Designing a minibinder against a thioredoxin family protein from Hyphomicrobiales

Target sequence: MPISRRIMMAGLFVWTAGLAFTPLLDWRSPNSGFVTRPDRGKLTVVYVGADDCAPCIRWRRERRPDFQRSVAFQRIEYHEIIAPKLLSALEDQYWPEPMRHMRSLIVKGGGGVPHWFLLRKGRVIVSAGGDSAWDRQVWPMIVMES

Starting binder, 68 residues: MTFEEIKADKLEFLRRSRELYERVQRLQAAGSPGAAAADEELYQYFKNNFHIMERYERAKAEHERRQQ

Predicted starting complex, target first:
């Protein structure tokens, strides 16, 4: 997700009269003057699946409801990329253009759905797929990062 | 247990989980044969201790209700 409002006036901070003056953002990065709460950015979780994918159906039945009711879910941004067929799951028509580059991570990791991405500040910090990935990696990371 | 004690347990659970996760990441990046064992350790730790998060979530919800 490209940052459309990334105007950061970091140069203004060098102004000497503003010794506690501060920040900046950008792609986030703080202003070095503030340390009480590091701003890590909101976590985004993207699920990738297909309607004829048995483990996808199982995850949606057995895990997604508890995830969506969790406190962690209220703290994150959640998106789904779902194709009607497993073999079509990576086709352009199902993928928002800003996310299409992430498909290479699915291919590199063995090429299948279900797959999950965790993003922060526009960067993928977790890419994991397969039947056991939710329980072993994705959900723990959501809990730790949210 | 008090709410503060339940919260402290949750913070320690998260700290240890992150420590284990970071170890897995280092070993995987290095191609170490120990990566699989580290991954299993993280998985078992998280599975066996996730009840700490559940207890925290319940206690936090109750705490917030009492502040109405």
């Amino acid at each position: 997700m490209p940052i459309s409002r990334r105007i950061m006036m970091a140069g203004l901070f060098v102004w000497t009269a503003g010794l506690a003056f501060t920040p900046l953002l950008d792609w986030r990065s703080p202003n070095s003057g503030f340390v009480t709460r590091p701003d890590r950015g909101k976590l985004t979780v993207v699920y990738v699946g297909a309607d004829d994918c048995a483990p996808c159906i199982r995850w949606r039945r057995e895990r997604r409801p508890d995830f969506q009711r969790s406190v962690a879910f209220q703290r994150i941004e959640y998106h789904e990329i779902i194709a009607p067929k497993l073999l079509s799951a990576l086709e352009d028509q199902y993928w928002p253009e800003p996310m299409r580059h992430m498909r290479s991570l699915i291919v590199k990791g063995g090429g299948g759905v279900p797959h999950w991405f965790l993003l922060r500040k526009g960067r993928v910090i977790v890419s994991a797929g397969g039947d056991s990935a939710w329980d072993r990696q994705v959900w723990p990371m959501i809990v730790m990062e949210s | 247990m008090t709410f503060e004690e339940i919260k402290a347990d949750k913070l320690e659970f998260l700290r240890r989980s992150r420590e284990l996760y970071e170890r897995v990441q280092r070993l995987q990046a290095a191609g170490s044969p120990g990566a699989a064992a580290a991954d299993e350790e993280l998985y078992q730790y998280f599975k066996n201790n996730f009840h700490i998060m559940e207890r925290y979530e319940r206690a936090k919800a109750e705490h917030e209700r009492r502040q109405q």

All structures and binding effects described here were inferred by computation, not observed in experiments.

Step 1. Applied to the starting binder, E57L was predicted to be detrimental to binding. The replacement exchanged an acidic side chain in the binder's second helix for a hydrophobic one. Neither sequence could be placed on the target with confidence, so there were no reliable contacts to compare. The starting design remained the current lead.

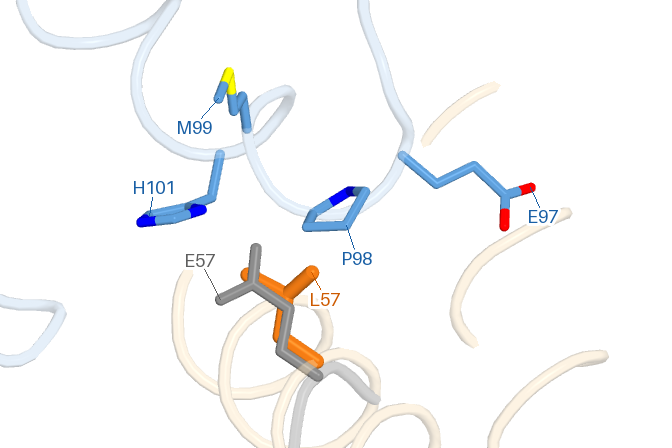
E57L near target E97, P98, M99 and H101, with the old binder overlaid on the new pose, the old side chain in gray, the new one in orange and target residues in blue. The close-ups each come from a single predicted structure, whose polar contacts are dashed; only those that persist from model to model count as bonds in the text.

Step 2. The expected effect of Y43W on affinity was unfavorable. Tryptophan offered a larger aromatic surface than tyrosine at this position in the second helix, but the binder still found no well-defined place on the target, and Y43 was kept.

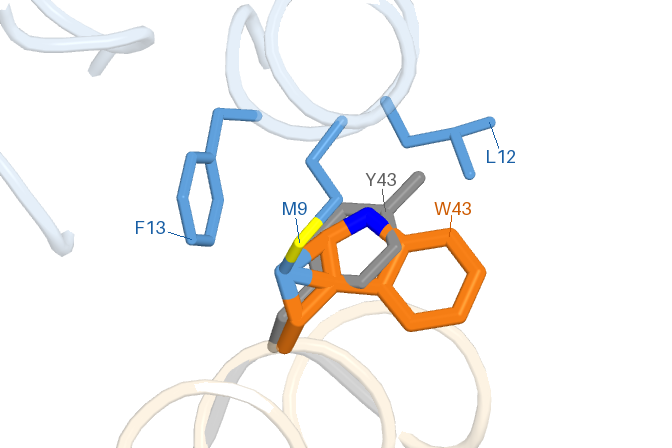
Y43W near target M9, L12 and F13, with the old binder overlaid on the new pose.

Step 3. Compared with the current lead, the Y21G variant was probably the weaker binder. It removed an aromatic side chain from the first helix and left glycine, whose flexibility tends to destabilize helices. Either change could have mattered, but with both poses uncertain the cause could not be traced. Y21 stayed.

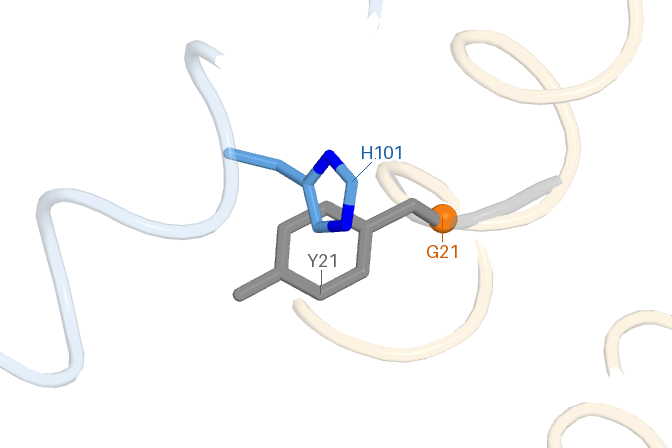
Y21G near target H101, with the old binder overlaid on the new pose.

Step 4. Against the current lead, the S17K variant lost on predicted affinity. A small polar residue in the first helix became a long, positively charged one. No trustworthy binding arrangement emerged to explain the result, and the replacement was dropped.

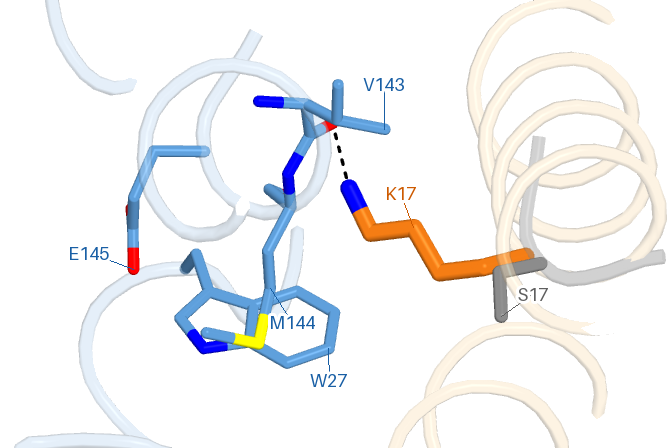
S17K near target W27, V143, M144 and E145, with the old binder overlaid on the new pose.

Step 5. E57A probably impaired binding. Like leucine in step 1, alanine removed the negative charge, this time with a small side chain well suited to a helix. The placement remained unreliable, so no specific interaction could be blamed, and the glutamate was retained.

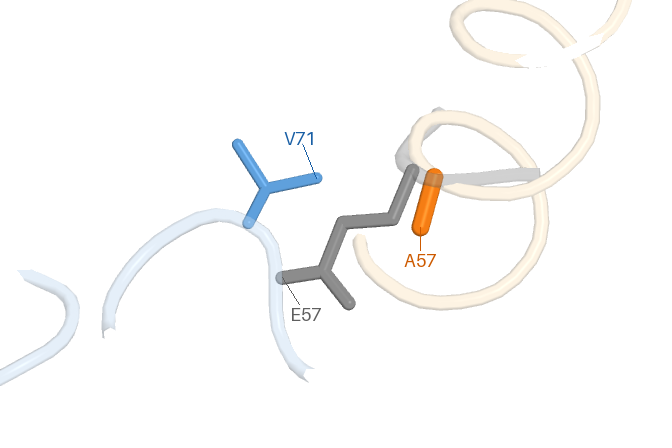
E57A near target V71, with the old binder overlaid on the new pose.

Step 6. Modelled binding after S17G was reduced. Removing the side chain at position 17 thus fared poorly, as lengthening it had, and again there was no dependable interface to interpret. The starting design was still the current lead.

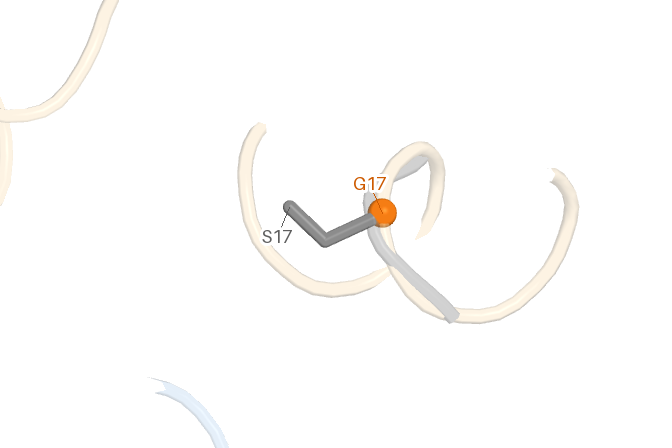
S17G, with the old binder overlaid on the new pose and no target residue near enough to be drawn.

Step 7. Applied to this binder, D39S was predicted to be highly beneficial. Where the aspartate version had no settled pose, the serine version had one, with S39 in the second helix just grazing target R136. So slight a contact did not explain so large a gain, and simple electrostatics offered no answer, since an aspartate would normally be attracted to an arginine. The D39S variant became the current lead.

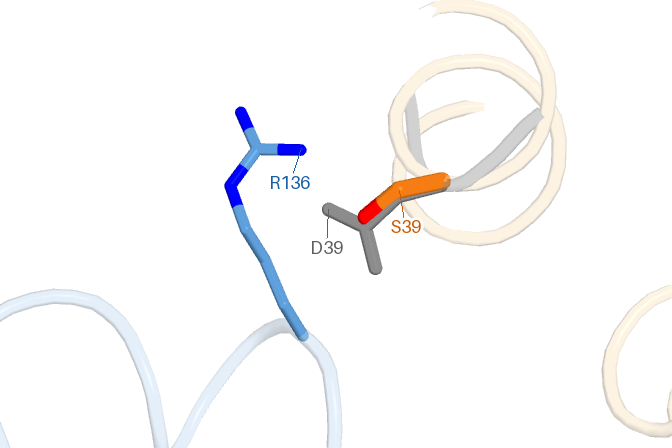
D39S beside target R136, with the old binder overlaid on the new pose.

Step 8. The expected effect of L42F on affinity was favorable. Leucine, in the second helix, had only brushed target R136, whereas phenylalanine lay against target P140 and M144. Proline rings and methionine side chains are both good partners for an aromatic face, so better nonpolar packing was a likely source of the gain. Elsewhere, binder Y21 gained a hydrogen bond to target Q137, while binder R18 lost its salt bridge with target E145. L42F joined D39S in the current lead.

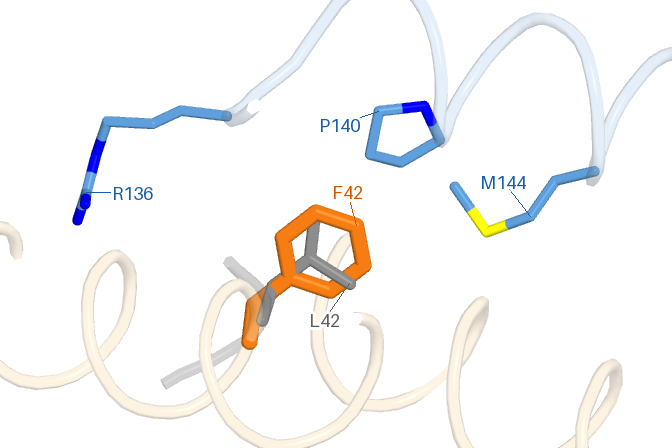
L42F with target R136, P140 and M144.

Step 9. Compared with the current lead, the F46Y variant was probably a much weaker binder. F46, one helical turn beyond F42, had rested on target P140 and V143. With tyrosine there, the binder could no longer be positioned reliably. The added hydroxyl may have been too bulky or too polar for this hydrophobic spot, since burying a polar group without a partner is costly. F46 was kept.

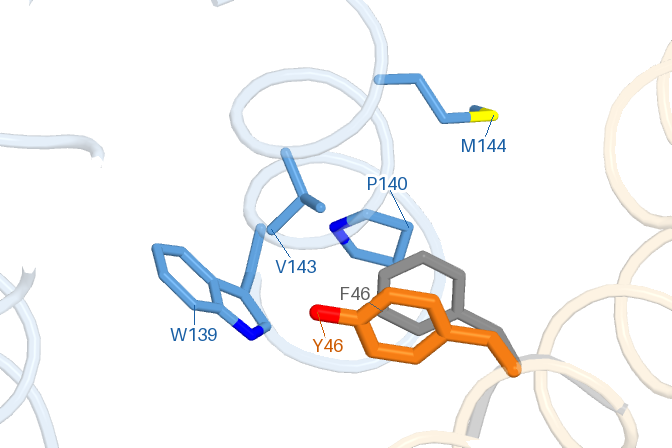
F46Y with target W139, P140, V143 and M144, the variant overlaid on the earlier design's pose.

Step 10. Against the current lead, the L14K variant roughly tied on predicted affinity. Leucine, in the first helix, had touched target M144. Lysine preserved that contact, as its long hydrocarbon stem allows, and also hydrogen-bonded to the backbone of target V143 and S146. Binder R18 recovered its salt bridge with target E145 but stopped packing against M144. The added polar interactions brought no net benefit, perhaps because they merely replaced interactions with water. The current lead kept L14.

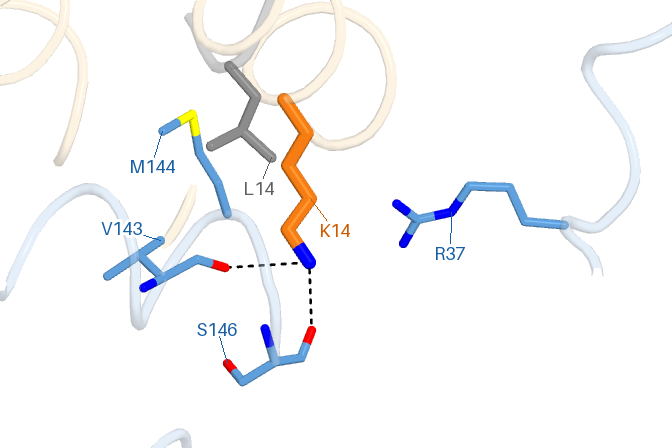
L14K with target R37, V143, M144 and S146.

Step 11. L14F probably impaired binding. The ring reached target V143 as well as M144, which leucine had already contacted, but the binder shifted and its Y21 lost the hydrogen bond to target Q137. Taken with step 10, this suggested that position 14 could accommodate a flexible chain more easily than a rigid, bulky ring. The replacement was not adopted.

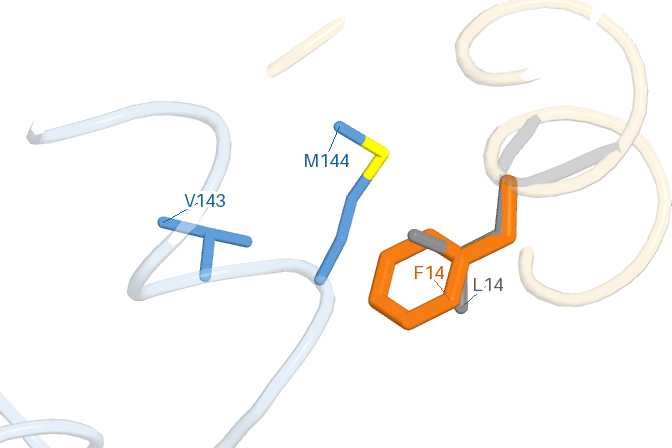
L14F with target V143 and M144, the old binder overlaid on the new pose.

Step 12. Modelled binding after F42Y was reduced. Phenylalanine had covered both P140 and M144 of the target, but tyrosine held only M144. The pose moved, and the hydrogen bond from binder Y21 to target Q137 was again lost. The hydroxyl seemingly kept the ring from seating against the proline, and F42 was retained.

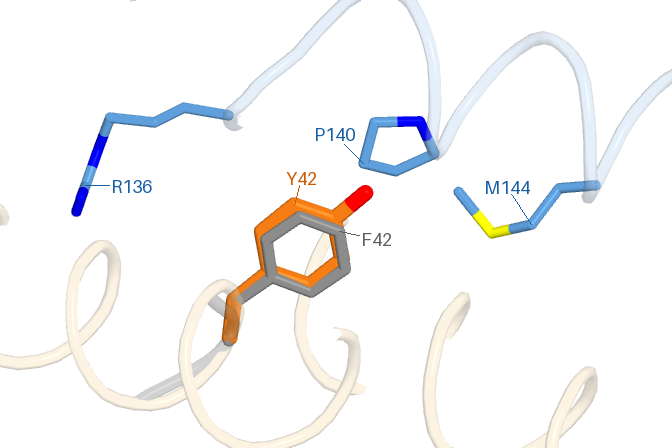
F42Y with target R136, P140 and M144, the old binder overlaid on the new pose.

Step 13. Applied to the current lead, F46W was predicted to be strongly detrimental. Tryptophan kept phenylalanine's contacts with target P140 and V143 and extended to M144, while binder L14 lost its own contact with M144. That exchange alone hardly accounted for the size of the loss. The larger ring system may have fitted the site poorly, a reminder that touching more residues need not mean packing better. F46 stayed.

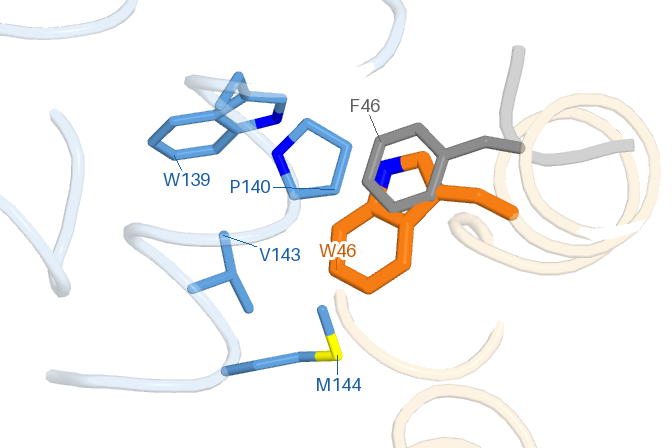
F46W with target W139, P140, V143 and M144.

Step 14. The expected effect of F46M on affinity was severely unfavorable. Methionine kept the contact with target P140 but not with V143, and the binder repositioned. Binder F13 now met V143, binder F50 met P140, and binder R18 formed a salt bridge with target E145. However, R18 lost its hydrogen bond to the backbone of target M144, and binder F42 came off that residue. With tyrosine, tryptophan and methionine all faring badly, position 46 appeared to need the particular size and flat, nonpolar shape of phenylalanine. The current lead was unchanged.

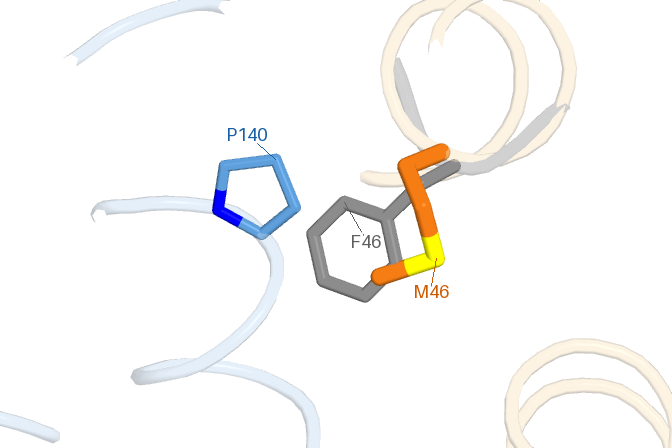
F46M with target P140, the old binder overlaid on the new pose.

Step 15. Compared with the current lead, the M53Q variant was probably the stronger binder. Methionine, farther along the second helix, had made only glancing contact with target V143, whereas glutamine packed against it. Binder L14 lost its contact with target M144. Glutamine may have suited this spot by laying its methylene groups on the valine while leaving its amide exposed to water. M53Q was carried forward with D39S and L42F.

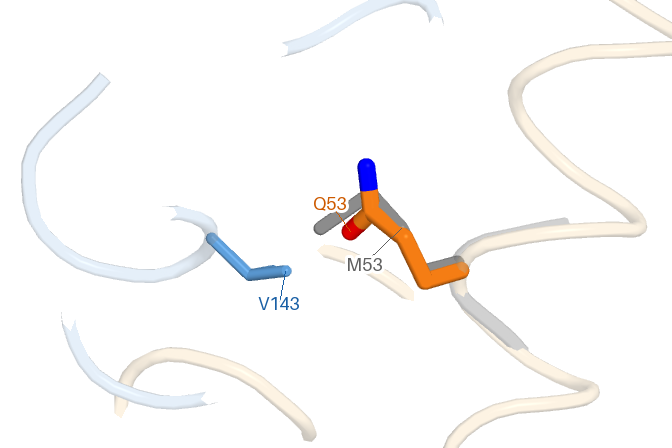
M53Q with target V143.

Step 16. Against the current lead, the F42H variant lost on predicted affinity. The smaller, more polar ring stayed on target P140 but gave up M144. As the pose shifted, binder S17 also lost contact with M144, although binder F46 gained contact with target W139. Of the residues tried at position 42, only phenylalanine had spanned both P140 and M144, which plausibly explained its advantage. It was kept.

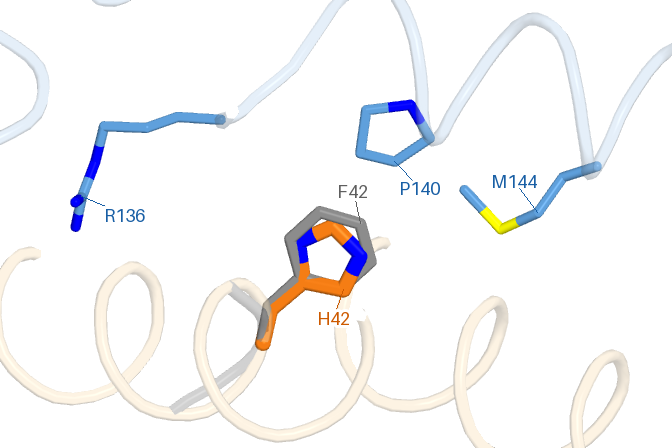
F42H with target R136, P140 and M144, the old binder overlaid on the new pose.

Step 17. S39D probably made little difference to binding. The restored aspartate formed a salt bridge with target R136, which serine had only skimmed, and binder L14 regained contact with target M144. Aspartate was therefore compatible with this interface, and the large predicted gain in step 7 depended on the rest of the sequence. Once F42 and Q53 were present, the pose apparently no longer relied on serine. The current lead kept S39.

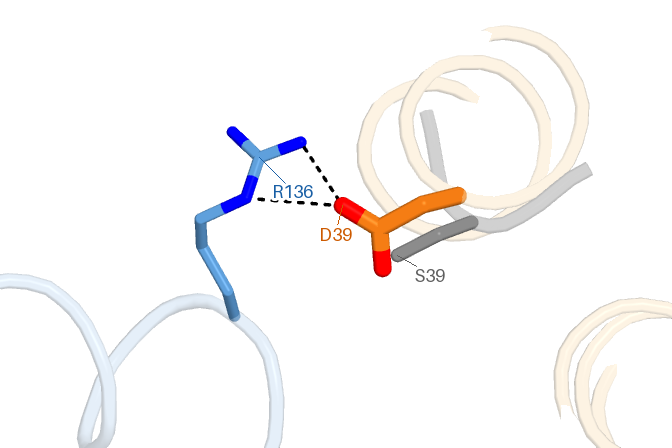
S39D with target R136.

The best design overall carried D39S, L42F and M53Q. It had a confidently modelled interface and was predicted to bind far better than the starting design.

Final sequence: MTFEEIKADKLEFLRRSRELYERVQRLQAAGSPGAAAASEEFYQYFKNNFHIQERYERAKAEHERRQQ

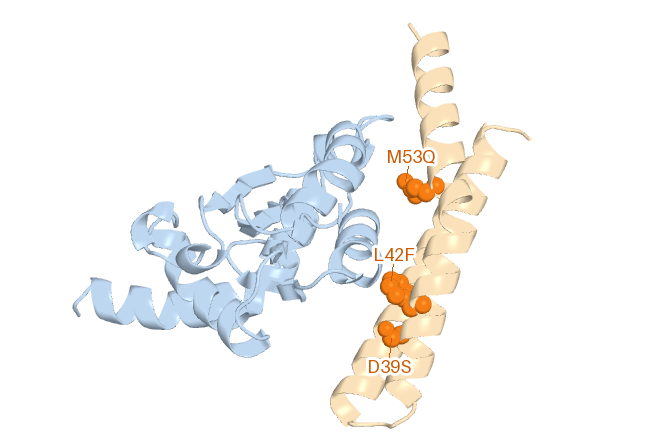
The final complex, with the target in pale blue, the binder in pale orange and the side chains that differ from the start as orange spheres.

The predictions favored a binder that covered the target's helical surface around P140, V143 and M144 with closely fitting nonpolar groups. They preferred phenylalanine at binder position 42, across P140 and M144, and most strongly at position 46, across P140 and V143. Glutamine was favored over methionine at 53, against V143, and binder F50 extended the packing over W139 and V143. From the first helix, S17, R18 and Y21 closed around target M144, with R18 hydrogen-bonding to its backbone, and Y21 hydrogen-bonding to Q137 and lying against M141.

Around this core, binder Y43 rested on target D135 and R136, binder E40 formed a salt bridge with R136, and binder E57 touched target V71. Positions 17, 21, 43 and 57 were varied only before a reliable pose existed, so their preferences at this site remained uncertain. Binder K60 sat near the like-charged target R75, a possible liability that went untested.

The predictions tolerated leucine or lysine at 14, and serine or aspartate at 39 once F42 and Q53 were in place. They argued against a bulky ring at 14, more polar rings at 42, and larger, more polar or more flexible side chains at 46. Added salt bridges and hydrogen bonds were no guarantee of higher predicted affinity, which appeared to depend more on the fit of the two central phenylalanines.